The problem at this site is one of mixed chemistry. The target is a YhbY family RNA-binding protein from Erysipelotrichia, possibly a single domain of it, and the face in question carries a strand of greasy side chains hemmed in by lysines and arginines. A binder has to bury apolar surface against the strand, answer the positive charges around it, and satisfy the polar backbone groups exposed between them. No binding was measured here; both the structures and the effects described are computed by a structure prediction model.

Target sequence: MLSNKDRQELFALSNKLKIRYIIGKDNLSAKVFEMLDKALTANELIKVSINKHAEGEVEFFAKSISEKLGCFLIKIVGRTIVLYRQSPKRKVK

Starting binder, a minibinder of 89 residues: SSSAGIAEAAKFFRDNFPVPPRFASRVINLAVGGGGAEAEEEDEEEVKAAEMLAENLRGNGVETPAEAIQFFRDNPEEVQELVRDLLFQ

In the starting model, the binder's helix 3 lay along the target's strand. M52 and E55 rested on the target's Y21, M52 also covered I19, and the side chains of N56 and N60 hydrogen-bonded to the target's backbone at R20, I22 and G24. G59 paired backbone to backbone with V32. From helix 4, F71 covered I22 and D74 met K25. From helix 5, E77 paired with K52, E78 hydrogen-bonded to N51 and to the backbone of K52, and E81 and D85 both formed salt bridges with R20.

The first mutation was M52V, in helix 3, where the methionine lay against the target's I19 and Y21. Flagging M52V: probably tighter than the best design so far, by the model's estimate. V52 kept I19 but gave up Y21, and two contacts elsewhere also went, E55 against Y21 and N75 with the backbone of K25. The contacts therefore do not explain the predicted gain. V52 was carried forward.

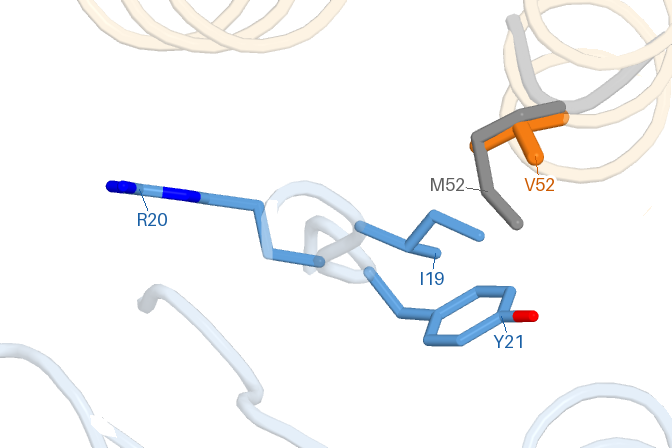
Close-up of M52V, with the old side chain in gray, the new one in orange, and target residues I19, R20 and Y21 in blue. Only one of the repeated predictions is pictured each time, with dashes for its possible hydrogen bonds; the discussion ignores those that don't recur across predictions.

On the V52 background, the binder was altered by G59A. G59 had no side chain to offer, but its backbone was hydrogen-bonded to the backbone of the target's V32. The predicted grip on the target was loosened. That backbone pairing disappeared and A59 sat against M35 instead. New contacts from E55 to M35 and from D85 to K47 did not make up for it. The likely reason is size: even a methyl group seems too much where the two backbones meet. G59 was retained.

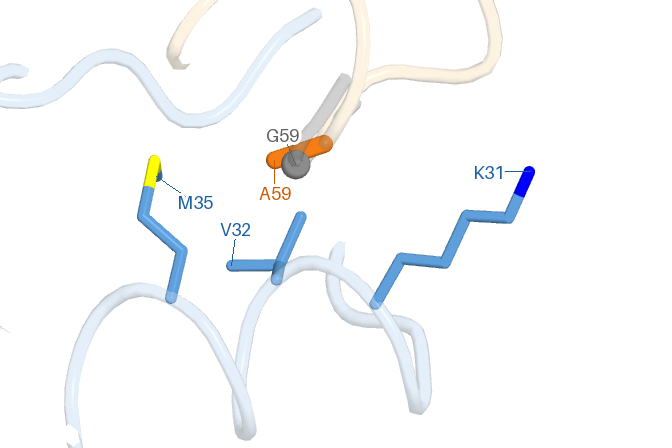
Close-up of G59A, with target residues K31, V32 and M35.

R58A came next, one position earlier in the same helix. R58 only grazed the target's K31, a residue of like charge. The mutation was evaluated for its effect on binding, and the predicted call was neutral. A58 grazed K31 just as lightly, so there was probably little interaction to lose. The arginine stayed.

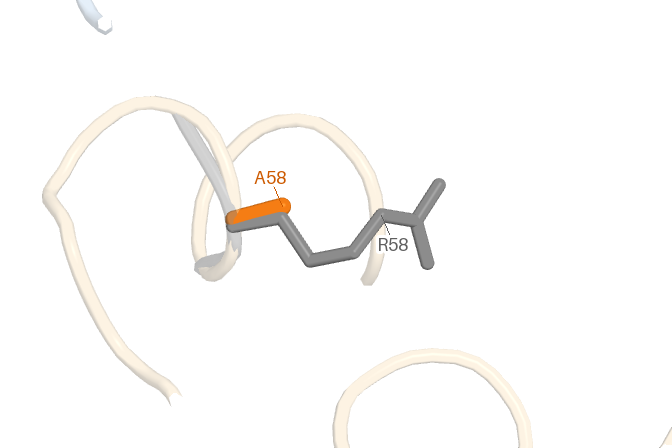
Close-up of R58A, where no target residue is close enough to be drawn.

E63L changed the loop after helix 3, where E63 formed a salt bridge with the target's K31. Predicted binding verdict for E63L in the binder: steady. L63 made no lasting contact with the target, so the salt bridge was lost without a visible penalty. This ion pair probably contributes little in the model. E63 was kept.

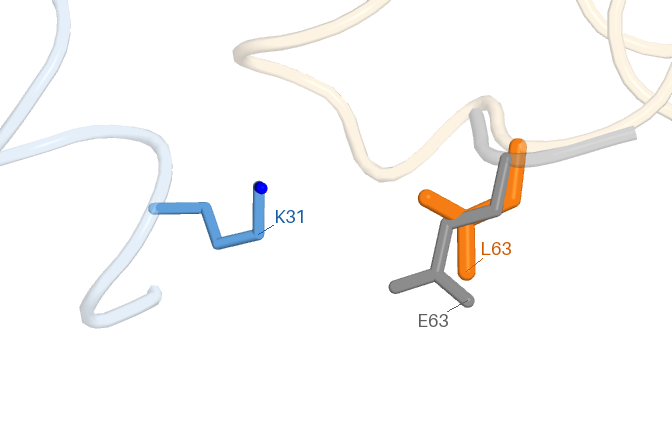
Close-up of E63L, with target residue K31.

In helix 5, L82A shortened a leucine that lay against the target's R20 in the V52 variant. Flagging L82A: probably tighter than the best design so far, again as a prediction. A82 still touched R20. Around it, V52 regained Y21, N75 regained its hydrogen bond to the backbone of K25, and E78 reached S49, while L86 let go of I19. A smaller side chain may have let its neighbors settle more closely. A82 joined V52 in the best design so far.

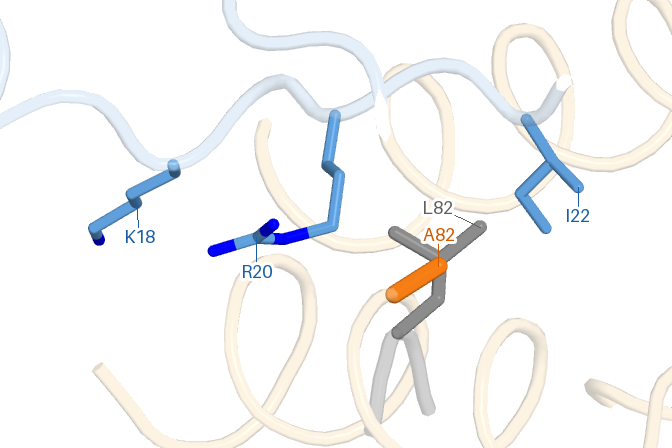
Close-up of L82A, with target residues K18, R20 and I22.

The binder was then altered by D85A, also in helix 5. D85 was by now touching the target's K18 and forming salt bridges with both R20 and K47. Its predicted grip was loosened. A85 kept only a contact with R20, and N75, E78 and Q89 each lost a contact as well. Removing a negative charge from among three positive ones is the probable cause. D85 was restored.

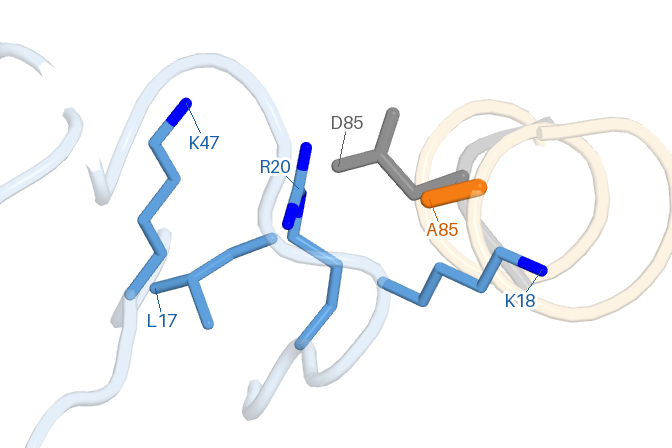
Close-up of D85A, with target residues L17, K18, R20 and K47.

N60R replaced a helix 3 asparagine whose side chain hydrogen-bonded to the target's backbone at I22 and G24. This mutation was evaluated for its effect on binding, and the predicted call was strongly unfavorable. The model could no longer place the binder with any certainty, so no new contacts can be read from it. Arginine is much larger than asparagine and carries a charge, and either property could have been at fault. N60 remained.

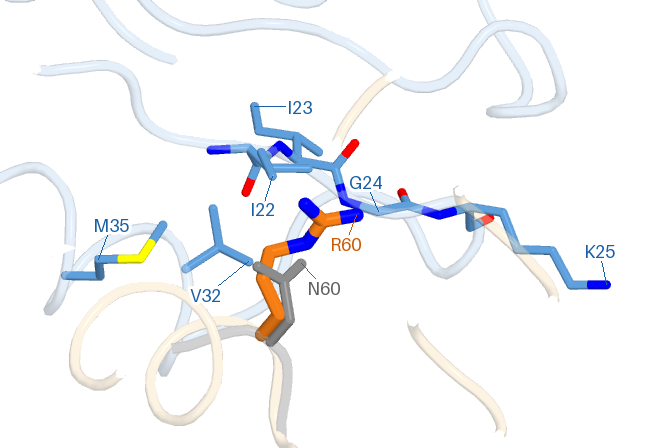
Close-up of N60R laid onto the earlier design's pose, with target residues I22, I23, G24, K25, V32 and M35.

E78I tested a greasy residue in helix 5. E78 lay against the target's I22, S49 and N51, and its side chain hydrogen-bonded to N51 and to the backbone of K52. Predicted binding verdict for E78I in the binder: worsened. I78 kept those apolar contacts and added I50, but both hydrogen bonds were gone, as were contacts made by E55, E81 and D85. Isoleucine has no polar group to replace what the glutamate supplied, which probably outweighed the extra packing. E78 was kept.

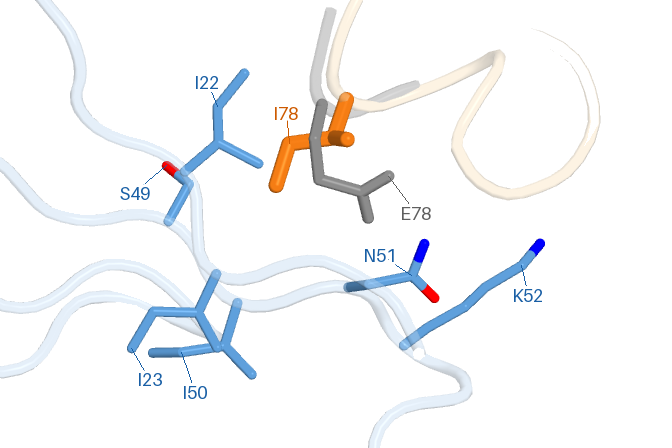
Close-up of E78I, with target residues I22, I23, S49, I50, N51 and K52.

N56Q lengthened a helix 3 side chain that hydrogen-bonded to the target's backbone at R20 and I22 and lay on Y21 and I22. Flagging N56Q: probably looser than the best design so far, according to the model. Q56 kept both hydrogen bonds but traded its contact with the I22 side chain for one with M35. E45 lost K18, and V52 and E55 both lost Y21. With the amide unchanged, the added length is the likeliest culprit. N56 stayed in place.

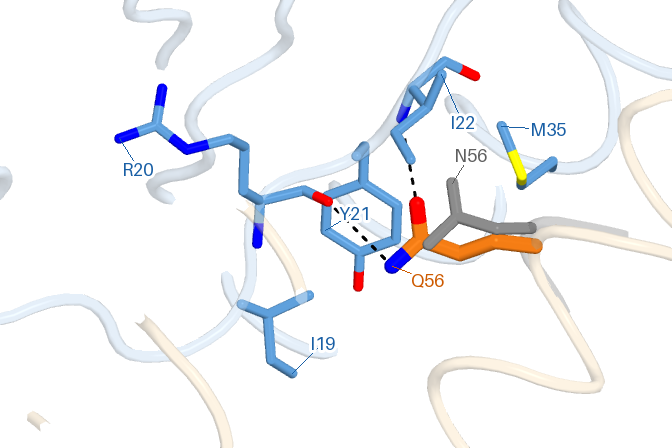
Close-up of N56Q, with target residues I19, R20, Y21, I22 and M35.

G59A was then tried again, this time with A82 as well as V52 present. G59 was still paired backbone to backbone with the target's V32. The binder's predicted grip was once more loosened. As before, the pairing vanished and A59 lay against M35; E55 also lost its hydrogen bond to Y21, and N75 its bond to the backbone of K25. The same inference about size holds in this background. Glycine was kept.

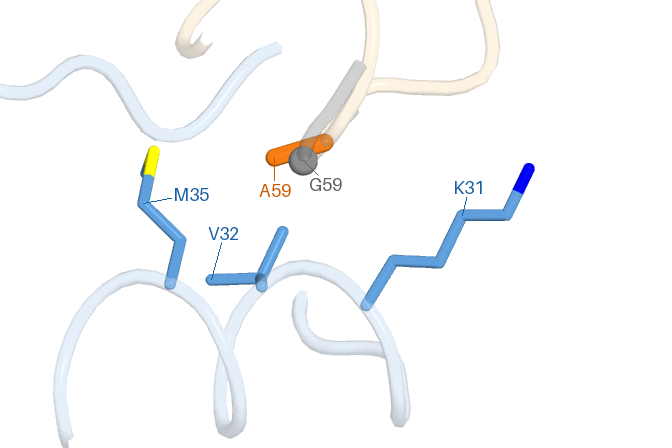
Close-up of G59A in the later background, with target residues K31, V32 and M35.

D15E lay in helix 1, where D15 had no lasting contact with the target. It was evaluated for its effect on binding, and the predicted call was neutral. E15 made no contact either, and the charge was unchanged, so there was little reason for the interface to respond. D15 was kept.

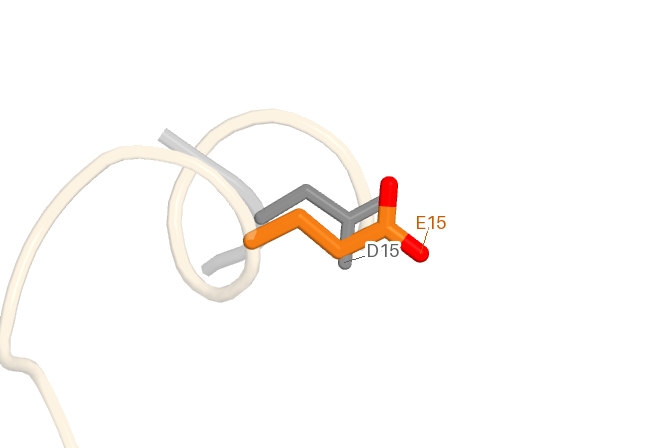
Close-up of D15E, where no target residue is close enough to be drawn.

E78Y returned to the glutamate that touched the target's I22, S49 and N51 and hydrogen-bonded to N51 and the backbone of K52. Predicted binding verdict for E78Y in the binder: much worsened. Y78 kept only I22. Both hydrogen bonds were lost, along with contacts from E45, E55 and N75. As with isoleucine, the acid's polar contacts went unreplaced, and the bulky ring may have added to the harm. E78 stayed.

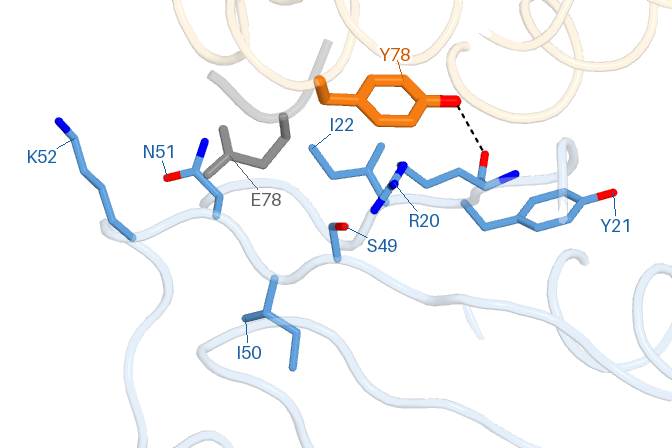
Close-up of E78Y, with target residues R20, Y21, I22, S49, I50, N51 and K52.

A82D put an acid where the small alanine touched the target's R20. Flagging A82D: probably much looser than the best design so far, on the model's reckoning. D82 did form a salt bridge with R20, but the whole binder shifted, and E45, V52 and E55 lost their contacts with K18 and Y21. E81 and D85 already served R20, so a third acid nearby may have brought more repulsion than attraction. A82 was retained.

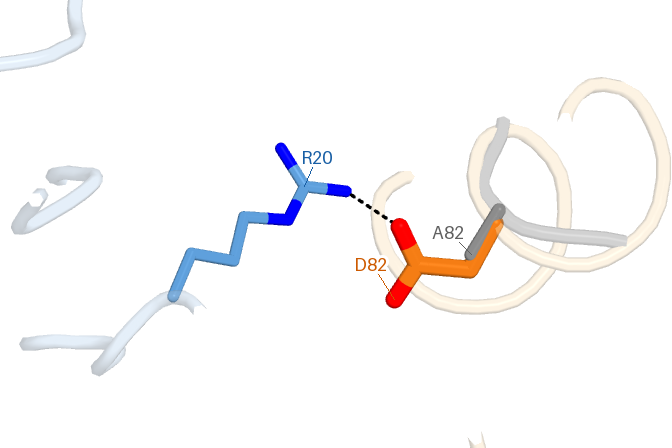
Close-up of A82D, with the old binder laid onto the new pose and target residue R20.

The binder was next altered by F71Y in helix 4, where F71 lay on the target's I22. Its predicted grip was greatly loosened. Y71 hardly met I22, and N75, E78 and Q89 each lost a contact, though L86 regained I19. A hydroxyl group probably sits poorly against an apolar side chain. F71 was kept.

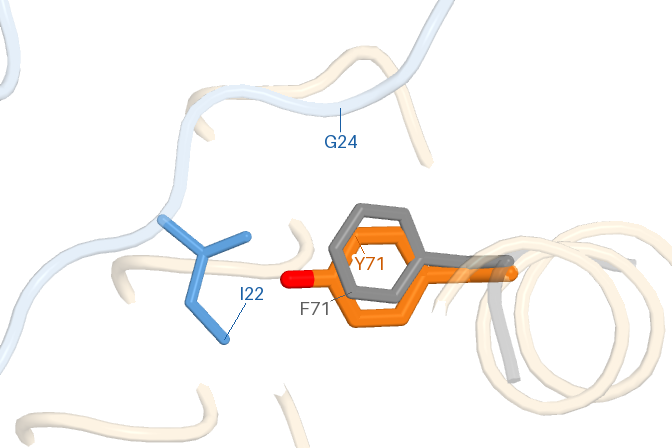
Close-up of F71Y, with target residues I22 and G24.

P21A changed a helix 2 residue that had no lasting contact with the target. It was evaluated for its effect on binding, and the predicted call was favorable. A21 did not touch the target either. Farther away, K48 gained a hydrogen bond to N43, L86 met I19, and Q89 lay against K18. Nothing at position 21 itself explains how those contacts arose. A21 was carried forward with V52 and A82.

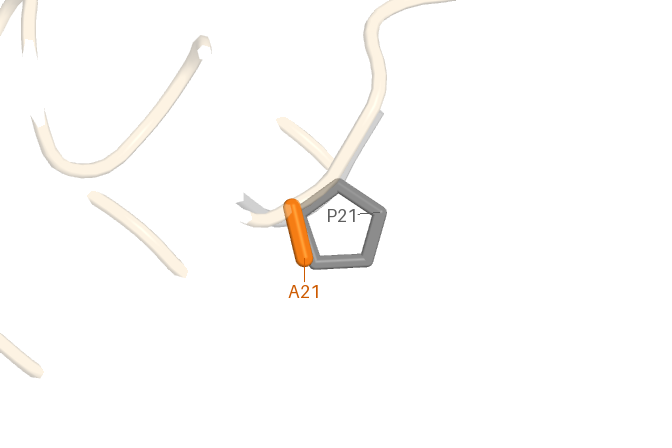
Close-up of P21A, where no target residue is close enough to be drawn.

N60D returned to the asparagine that hydrogen-bonded to the target's backbone at I22 and G24, swapping its amide for an acid of nearly equal size. Predicted binding verdict for N60D in the binder: much worsened. Again the model found no position for the binder that it could trust. Since size barely changed, the likely fault is the loss of the neutral amide. N60 was kept.

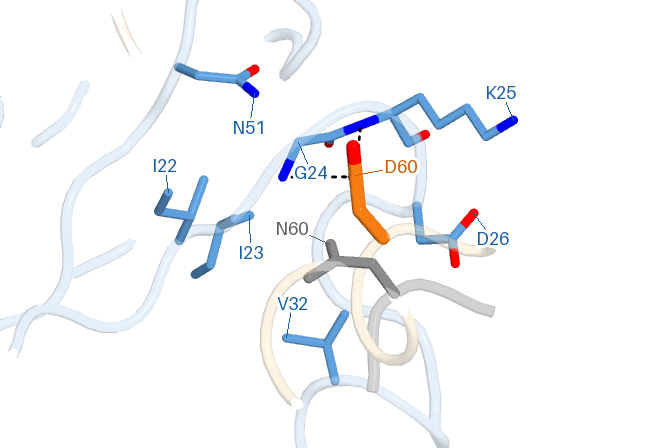
Close-up of N60D, with target residues I22, I23, G24, K25, D26, V32 and N51.

D85L replaced the aspartate that touched the target's K18 and formed salt bridges with R20 and K47. Flagging D85L: probably much looser than the best design so far, in the model's view. L85 still lay on K18 and R20, but both salt bridges were gone, and contacts from E45, K48 and E55 were lost too. As with alanine, the missing negative charge is the likely reason. D85 stayed.

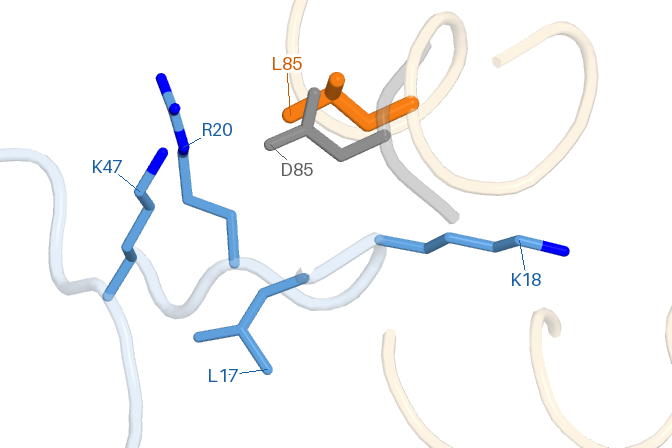
Close-up of D85L, with target residues L17, K18, R20 and K47.

F71W enlarged the aromatic ring lying on the target's I22. The binder's predicted grip was greatly loosened. W71 still covered I22, and V52 and E77 gained contacts with I19 and K52, while K48 lost N43. The contacts show no clear cause, though the larger ring may simply not fit. F71 remained.

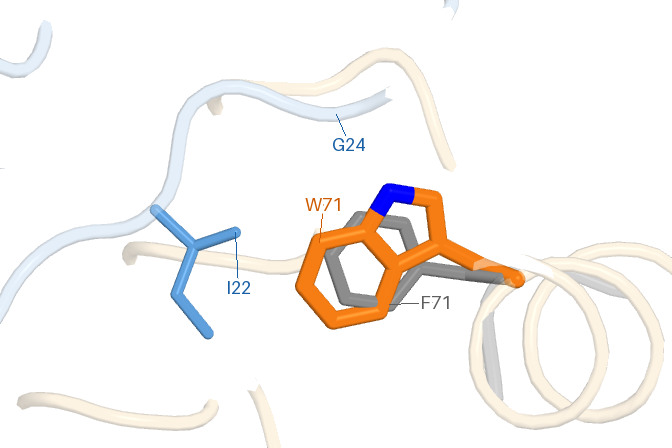
Close-up of F71W, with target residues I22 and G24.

The overall best design was therefore the variant carrying M52V/L82A/P21A, predicted to bind far better than the starting binder.

Final binder: SSSAGIAEAAKFFRDNFPVPARFASRVINLAVGGGGAEAEEEDEEEVKAAEVLAENLRGNGVETPAEAIQFFRDNPEEVQEAVRDLLFQ

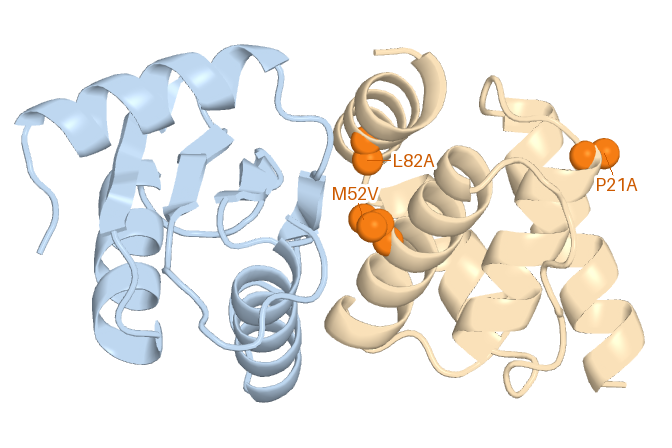
The whole final complex, with the target in pale blue, the binder in pale orange, and the side chains that differ from the start as orange spheres.

What the predictions favor for this target is a close-fitting, mostly polar helix 3 backed by acids from helix 5. N56 and N60 should stay asparagine: their side chains reach the target's backbone from R20 to G24, and neither a longer amide at 56 nor a charged side chain at 60 was tolerated. G59 should stay bare, since alanine cost the pairing with V32 in both backgrounds.

Over I22, position 71 calls for phenylalanine; a tyrosine and a tryptophan were both predicted to be much worse. Position 78 needs the glutamate that hydrogen-bonds to N51 and the backbone of K52, because greasy or aromatic replacements lost those bonds. D85 should keep its negative charge among K18, R20 and K47.

More acid is not automatically better, however. Position 82 favored a small alanine over leucine, and an aspartate there did harm despite its new salt bridge, while the ion pair between E63 and K31 seemed dispensable. Valine at 52 and alanine at 21 were also favored, but their contacts do not say why, so they are better taken as results for this binder than as general rules.